Substitutions in a minibinder against a glutamate synthase C-terminal domain protein

A loop tyrosine, met by both acidic and hydrophobic binder side chains, marked the site on the target, a glutamate synthase alpha subunit C-terminal domain-containing protein. All structures were predicted, and the binding outcomes were computed from their interfaces rather than measured.

Target sequence: MKKKKIDAKGVYYKELNDQIQQAAKDDIQHIVLENVNGQRYIGTRLDRPVHIDIYGVPGNDLGAYMNGSTIIVHDSGQDAIANTMNDGKIVVHGHAGDVLGYAMRGGKLFIKSNVGYRVGIHMKEYKDKVPVLVAGGTAGAFFGEYMAGGILILLGLDRKPGEPIAGDYLGTGMHGGVIYVRGEVDKTRIGKEVSVFELTKEDKAKIKKILTEYCKDLDMDLKQIMKEKFVKLIPVSHRPYGNMYCHW

Starting 72-residue minibinder: MDFDELEDEMILYRVNFADGTVTASEAMKMMKKAQAFIEELKESGDEESFFKIMILEDLIAFMQKEIPYDGN

In silico complex, binder last:
């Protein structure tokens, strides 16, 4: 198995990404990026099973359009991680920013801690692939905005007393997929398009399978996480009006 | 053209611009195409038009931040 280390200190993101792409073309299977500091588009369009370890904080659009690689961030991430990802896995050992999983249509994105606004926006399903995004901490407003498919899981770990697990407009515009939330959801914060339900046996099995992998990847205690009840948010029809209604 | 196809093309153009495989002129043409699609959505009155317009406007804004204006 071929391995390559790349020192990203002071390296412009286009140059770094050229080196990553060249390494993949040279059949390097394991890339270690050191001293990463805000370089954007790392791992974009990779369509081979490459394993990338990142030390430092990658910039926006990490793993955009990725198809089958694995990226491990040993620190926090920024915005738009897994943007339009087709397949593969991204694991972030810290916080991440906004618009994570935008238009994601396959693969897995696991975040250890808090995430920002508009996470899971327009997540969808593609053929037989179901995208999965797990946020360990809290989320900002618009979590699951315009979601068309896939699985979002929000854990709310280590939040302060009285801190809401998600911001306003949770699931607004959702028309497919499922959002699982650990604990209770403030119904005044959910979008008009969604309702809160108890988990079925099938839901519980699905969550347990996903969170077993999440906890293994992030070295977390599955039993402690599963002690608290989950609820699910799924879209409800606007049947009396026929459709989602836009006023301007 | 399908909204999902246009969305995907815009994201791909942004990524391709970042790695140098698409020019600023090509990316600007893509943004004009997206603006035209927004105008069609406004006229059609489609029930999903609000979210589609919002997404296309966001994608245009993201591309504008990445692509310097060159005046033609």
């Amino acid at each position: 198995m071929k391995k390559k280390k790349i020192d990203a200190k002071g390296v412009y993101y286009k140059e770094l990404n050229d080196q990553i792409q060249q390494a993949a073309k040279d059949d390097i299977q394991h890339i270690v990026l050191e001293n990463v500091n805000g370089q954007r588009y790392i791992g974009t369009r990779l369509d081979r099973p490459v394993h990338i370890d990142i030390y430092g904080v990658p910039g926006n659009d990490l793993g955009a359009y990725m198809n089958g690689s694995t990226i491990i961030v040993h620190d926090s991430g920024q915005d738009a991680i897994a943007n339009t990802m087709n397949d593969g896995k991204i694991v972030v050992h810290g916080h991440a920013g906004d618009v994570l999983g935008y238009a994601m249509r396959g693969g897995k994105l696991f975040i250890k801690s808090n995430v920002g606004y508009r996470v899971g926006i327009h997540m969808k399903e593609y053929k037989d692939k179901v995208p999965v995004l797990v946020a360990g901490g809290t989320a900002g407003a618009f979590f699951g905005e315009y979601m068309a498919g896939g699985i979002l899981i929000l854990l709310g770990l280590d939040r302060k007393p009285g801190e809401p697990i998600a911001g306003d407009y949770l699931g607004t515009g959702m028309h497919g997929g499922v959002i699982y939330v650990r604990g209770e959801v403030d119904k005044t914060r959910i979008g008009k398009e969604v309702s809160v339900f108890e988990l079925t046996k099938e839901d519980k099995a699905k969550i347990k399978k996903i969170l077993t992998e999440y906890c293994k990847d992030l070295d977390m205690d599955l039993k402690q996480i599963m002690k608290e009840k989950f609820v699910k948010l799924i879209p409800v029809s606007h049947r009396p009006y026929g459709n989602m209604y836009c006023h301007w | 053209m399908d909204f999902d196809e246009l969305e995907d093309e815009m994201i791909l153009y942004r990524v391709n611009f970042a790695d140098g495989t698409v020019t600023a002129s090509e990316a600007m043409k893509m943004m004009k195409k997206a603006q035209a699609f927004i105008e069609e959505l406004k006229e059609s009155g489609d029930e999903e038009s609000f979210f589609k317009i919002m997404i296309l406007e966001d994608l245009i804004a993201f591309m504008q931040k990445e692509i310097p204006y060159d005046g033609n």

That tyrosine, target Y65, lay in a site built mostly of loops rich in aromatic and basic residues. Binder helix 1 ran from target K124 past Y65 to R45 and Y41, while helix 3 covered target Y102 and Y146 and reached R40. Each mutant was made from the running best, initially the starting design, and compared with it.

Mutant 1. For the I11→F + I55→M variant, binding was expected to be much weaker than the running best's. Binder I11 had rested against target Y65 and T84, and binder I55 against target Y102, H122 and Y146. The mutant could not be placed reliably. The phenylalanine may have crowded its site, but neither substitution was tested alone.

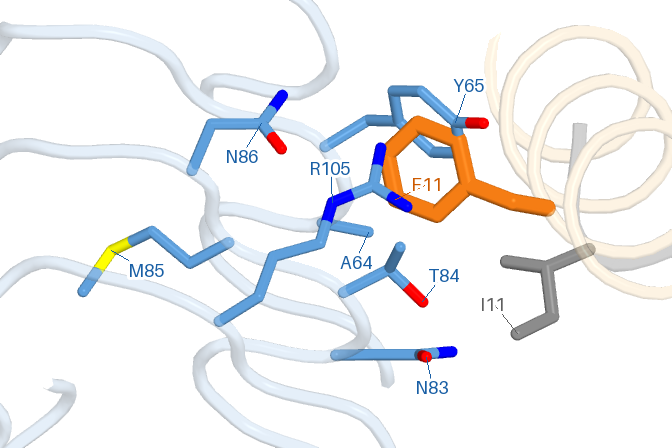
Binder I11→F is overlaid on the earlier design's pose, with the old side chain gray, the new one orange and target residues, including Y65 and T84, blue. Each close-up shows one of several predicted models, with close polar atoms joined by dashes; some don't hold up in repeat predictions, and the text doesn't count them.

Mutant 2. For the binder carrying L12→I + F51→L, predicted association was strongly disfavored relative to the running best. Binder L12 had touched target Y65, and the binder's F51 ring had covered target Y146, G173 and M244. No dependable binding mode emerged, perhaps because leucine offered less surface at 51 or isoleucine's branching fitted poorly at 12.

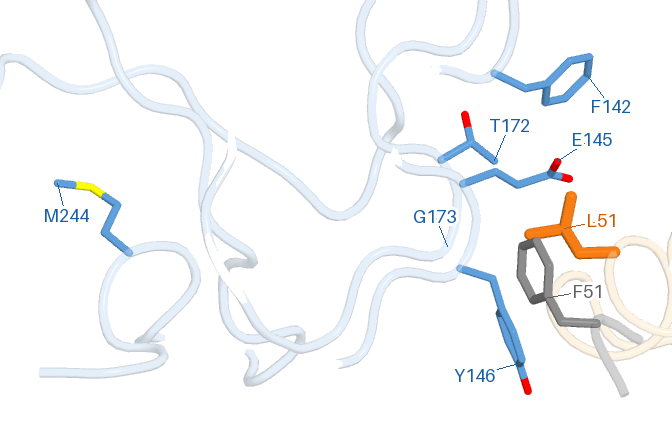
Binder F51→L is shown with target Y146, G173 and M244.

Mutant 3. V15→H versus the running best gave a large predicted advantage to the running best. Binder V15 had nestled against target T44 and R45, whereas the mutant's placement was uncertain. A larger, more polar ring probably suited this spot less than compact valine.

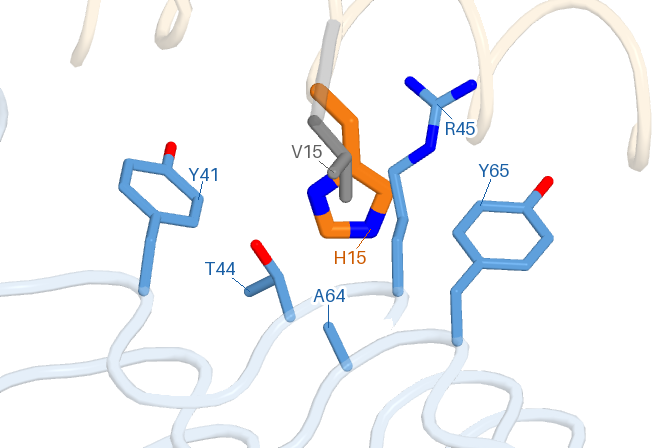
Binder V15→H is shown with target T44, R45 and Y65.

Mutant 4. For D4→L + E66→R, expected binding was far weaker than the running best's. Binder D4 and E66 had formed salt bridges with target K124 and R40, respectively. The complex was no longer well defined, plausibly because both acids were gone and the new arginine would face a like charge.

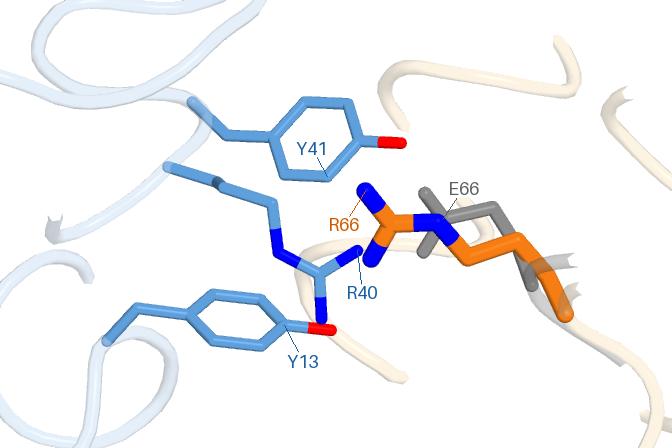
Binder E66→R is overlaid on the earlier design's pose beside target Y13, R40 and Y41.

Mutant 5. With E7→M + D19→N, modelled association was heavily disfavored relative to the running best. Binder E7 had hydrogen-bonded to target Y102 and H122 and paired with target K124, while binder D19 had paired with target R45. Neutral replacements cannot form salt bridges, which may explain why no convincing arrangement appeared.

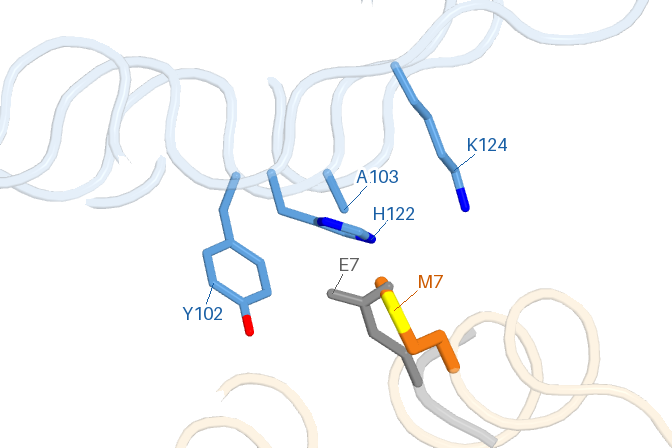
Binder E7→M is shown with target Y102, H122 and K124.

Mutant 6. Comparing E66→N with the running best, the predicted advantage went to the running best. The shorter, uncharged asparagine lost the salt bridge to target R40 and found no lasting partner. Binder M54 also lost contact with target E145. This single substitution suggested that glutamate's charge, reach or both mattered.

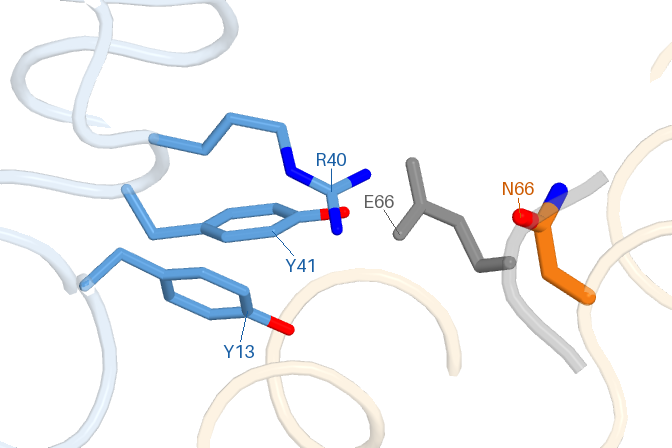
Binder E66→N is shown with target Y13, R40 and Y41.

Mutant 7. The V15→Y + E66→M variant was expected to bind more weakly than the running best. It put a bulky ring where valine had met target T44 and R45, and removed the acid paired with target R40. Either change could have contributed, but the binder's position was too uncertain to assign new contacts.

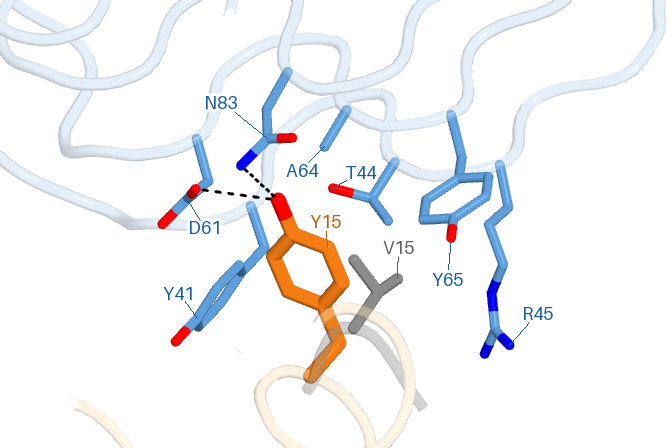
Binder V15→Y is shown with target Y41, T44, R45 and Y65.

Mutant 8. For the binder carrying N16→K, predicted association was favored over the running best. A hydrogen bond to target R45 gave way to packing against that arginine. Binder E66 gained a hydrogen bond and packing with target Y41, and binder E7 gained packing with target H122, although binder V15 left target T44. These gains may have outweighed the repulsion between lysine and arginine. K16 was carried forward.

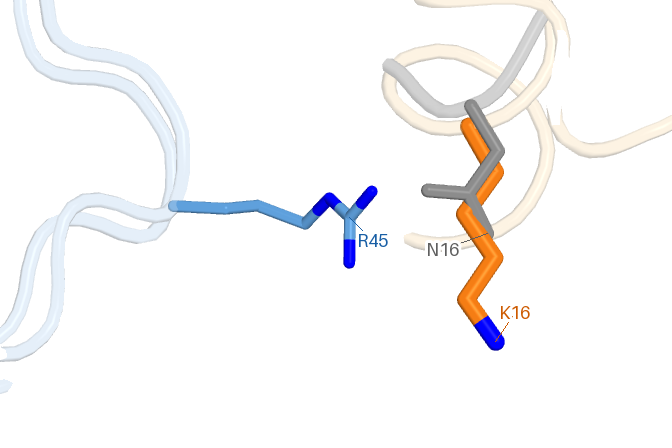
Binder N16→K is shown beside target R45.

Mutant 9. M54→F + I55→F versus the running best left the running best far ahead in predicted binding. Binder M54 had lain against target E145, and binder I55 among target Y102, I121 and Y146. Adjacent rigid rings may have been too bulky, though no trustworthy complex was available to show this.

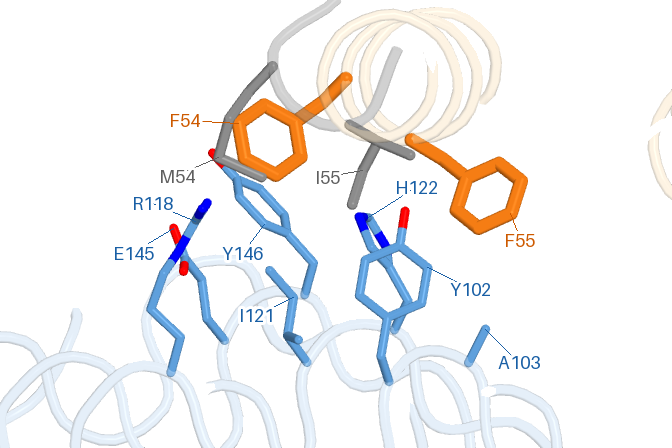
Binder M54→F + I55→F is shown with target Y102, I121, E145 and Y146.

Mutant 10. For E48→W + E66→F, computed binding was much weaker than the running best's. Binder loop residue 48, previously without a stable partner, now lay against target Y146, G173, H175 and E193. Binder F66, however, only grazed target R40 and Y41, forfeiting glutamate's salt bridge and hydrogen bond, and binder R14 lost its hydrogen bond to target Y41. The added packing apparently did not compensate.

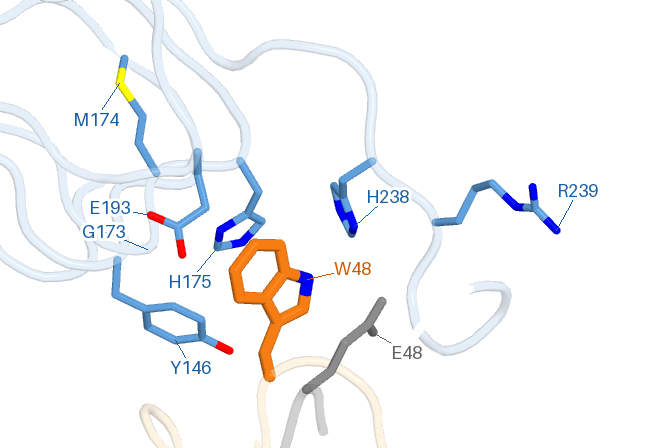
Binder E48→W is shown with target Y146, G173, H175 and E193.

Mutant 11. With D8→G + A18→E, predicted association was strongly disfavored relative to the running best. Binder D8 had hydrogen-bonded to target Y65 and paired with target R105, and binder A18 had sat against target Y41. The mutant had no clear docking position. Glycine removed the acid and may have loosened the helix, while glutamate may have been too large.

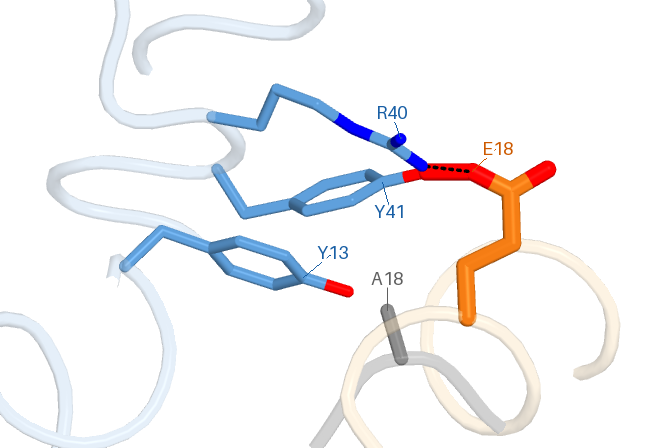
Binder A18→E is shown with target Y13, R40 and Y41.

Mutant 12. Between L59→Q + Y69→E and the running best, the predicted advantage went to the mutant. Binder Q59 kept leucine's packing against target Y102 and added a hydrogen bond, a sensible match for a ring bearing a hydroxyl. Binder position 69 had no persistent target contact before or after, although an indirect contribution could not be excluded. Both substitutions were carried forward.

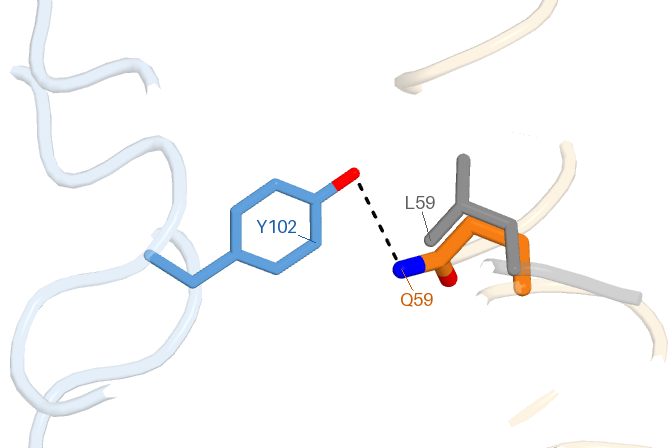
Binder L59→Q is shown beside target Y102.

Mutant 13. The I11→K + V15→L variant was expected to bind far more weakly than the running best. Binder I11 had contacted target T84 and Y102, and binder V15 target R45. The new contacts could not be established. Lysine may have been repelled by nearby target R105, or leucine may have outgrown valine's space.

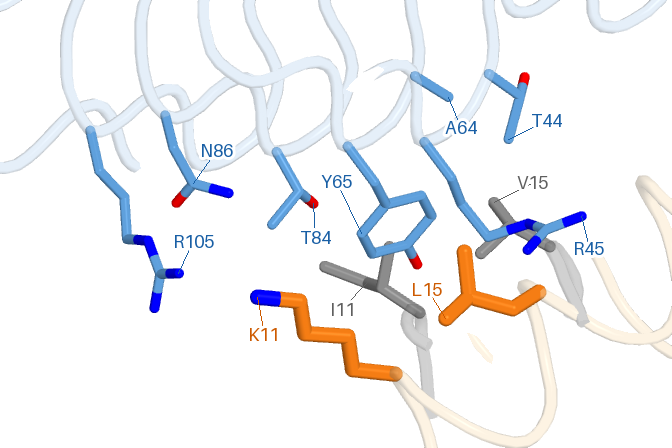
Binder I11→K + V15→L is shown with target R45, Y65, T84 and R105.

Mutant 14. For the binder carrying I55→L, modelled association was on par with the running best. Leucine retained contact with target Y102, H122 and Y146 and added I121. Binder N-terminal helix residue I11 reached target N83, but binder Q59 lost its hydrogen bond to target Y102. Gains and losses seemingly cancelled, and I55 was kept.

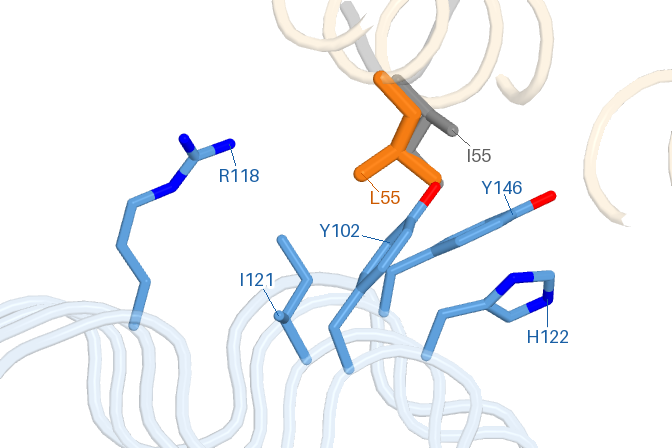
Binder I55→L is shown with target Y102, I121, H122 and Y146.

Mutant 15. D19→P + Q59→N versus the running best gave the predicted advantage to the running best. Proline removed the salt bridge to target R45 and may have distorted helix 1. The shorter binder N59 still hydrogen-bonded to target Y102 but no longer packed against it. Binder E7, R14 and K16 also lost interactions, although binder E48 gained a hydrogen bond to target Y146.

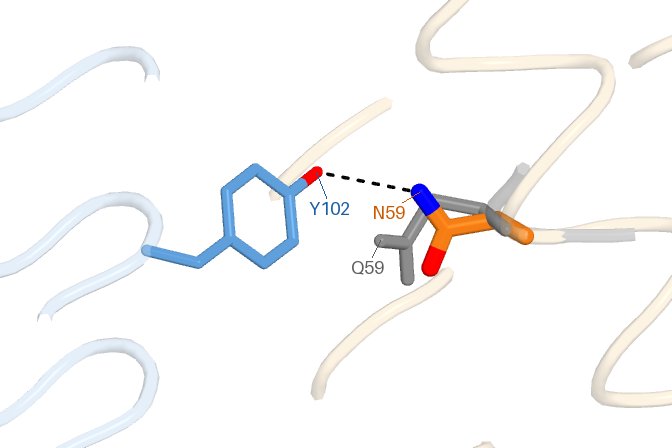
Binder Q59→N is shown beside target Y102.

Mutant 16. For A18→L, binding was expected to be much weaker than the running best's. Leucine still touched target Y41, but binder D4 lost its salt bridge to target K124, and binder E7 and D8 lost hydrogen bonds to target Y102 and Y65, respectively. The extra bulk probably shifted helix 1, a cost that new contacts from binder V15 and D58 did not offset.

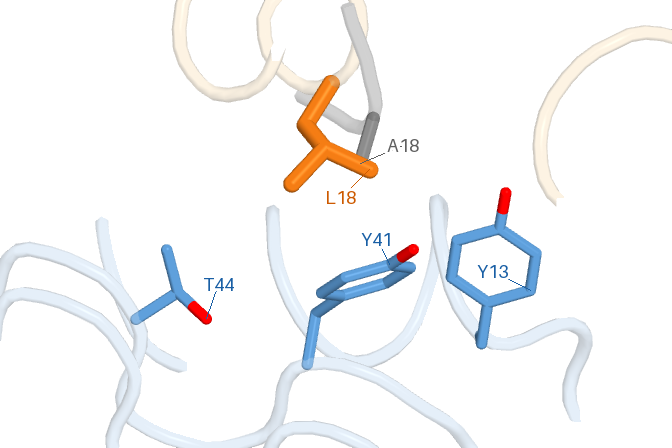
Binder A18→L is shown with target Y13, Y41 and T44.

Mutant 17. With I11→N + E47→P, predicted association was favored over the running best. Where isoleucine had leaned on target T84 and Y102, binder N11 hydrogen-bonded to target Y65, N83 and T84 and packed against Y65. Binder P47 made no regular contact but removed an acid close to target E193. Binder L12 and V15 gained interactions with target Y65, and binder E48 with target Y146. Better polar pairing and reduced repulsion may both have helped, and both substitutions were kept.

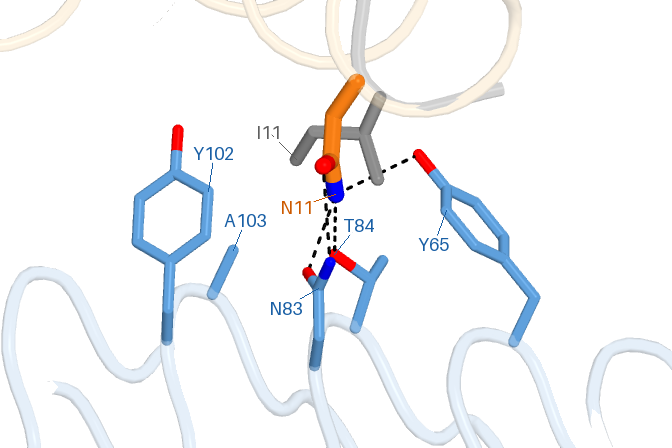
Binder I11→N is shown with target Y65, N83 and T84.

The overall best was mutant 17, carrying I11→N + N16→K + E47→P + L59→Q + Y69→E. It had a confidently modelled interface and was predicted to bind far better than the starting design.

Final sequence: MDFDELEDEMNLYRVKFADGTVTASEAMKMMKKAQAFIEELKESGDPESFFKIMILEDQIAFMQKEIPEDGN

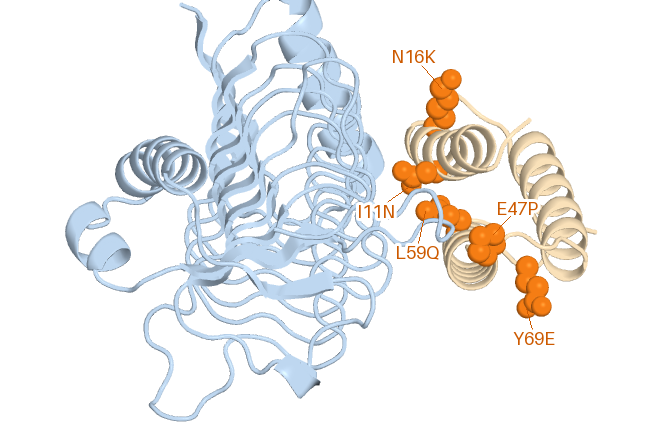
The final complex is shown with the target pale blue, the binder pale orange and side chains differing from the start as orange spheres.

Overall, the predictions favored acids facing the target's basic residues: binder D4 and E7 at target K124, and binder D8, D19, D58 and E66 at target R105, R45, R118 and R40, respectively. Binder R14 supplied the reverse pairing with target D61. Every mutant that removed one of these acids fared worse, although only E66 was replaced alone. Charge matching was not absolute, since binder K16 was favored over asparagine beside target R45.

At the target's tyrosines, the predictions favored amides able both to pack and to hydrogen-bond: binder N11 at target Y65 and binder Q59 at target Y102, though each arrived with a second substitution. They also favored small nonpolar side chains at binder positions 15 and 18, and isoleucine or leucine at 55, with binder L12, F51 and M54 retained for packing. The changes most clearly disfavored were added bulk at binder positions 15 and 18 and loss of the salt-bridging acids.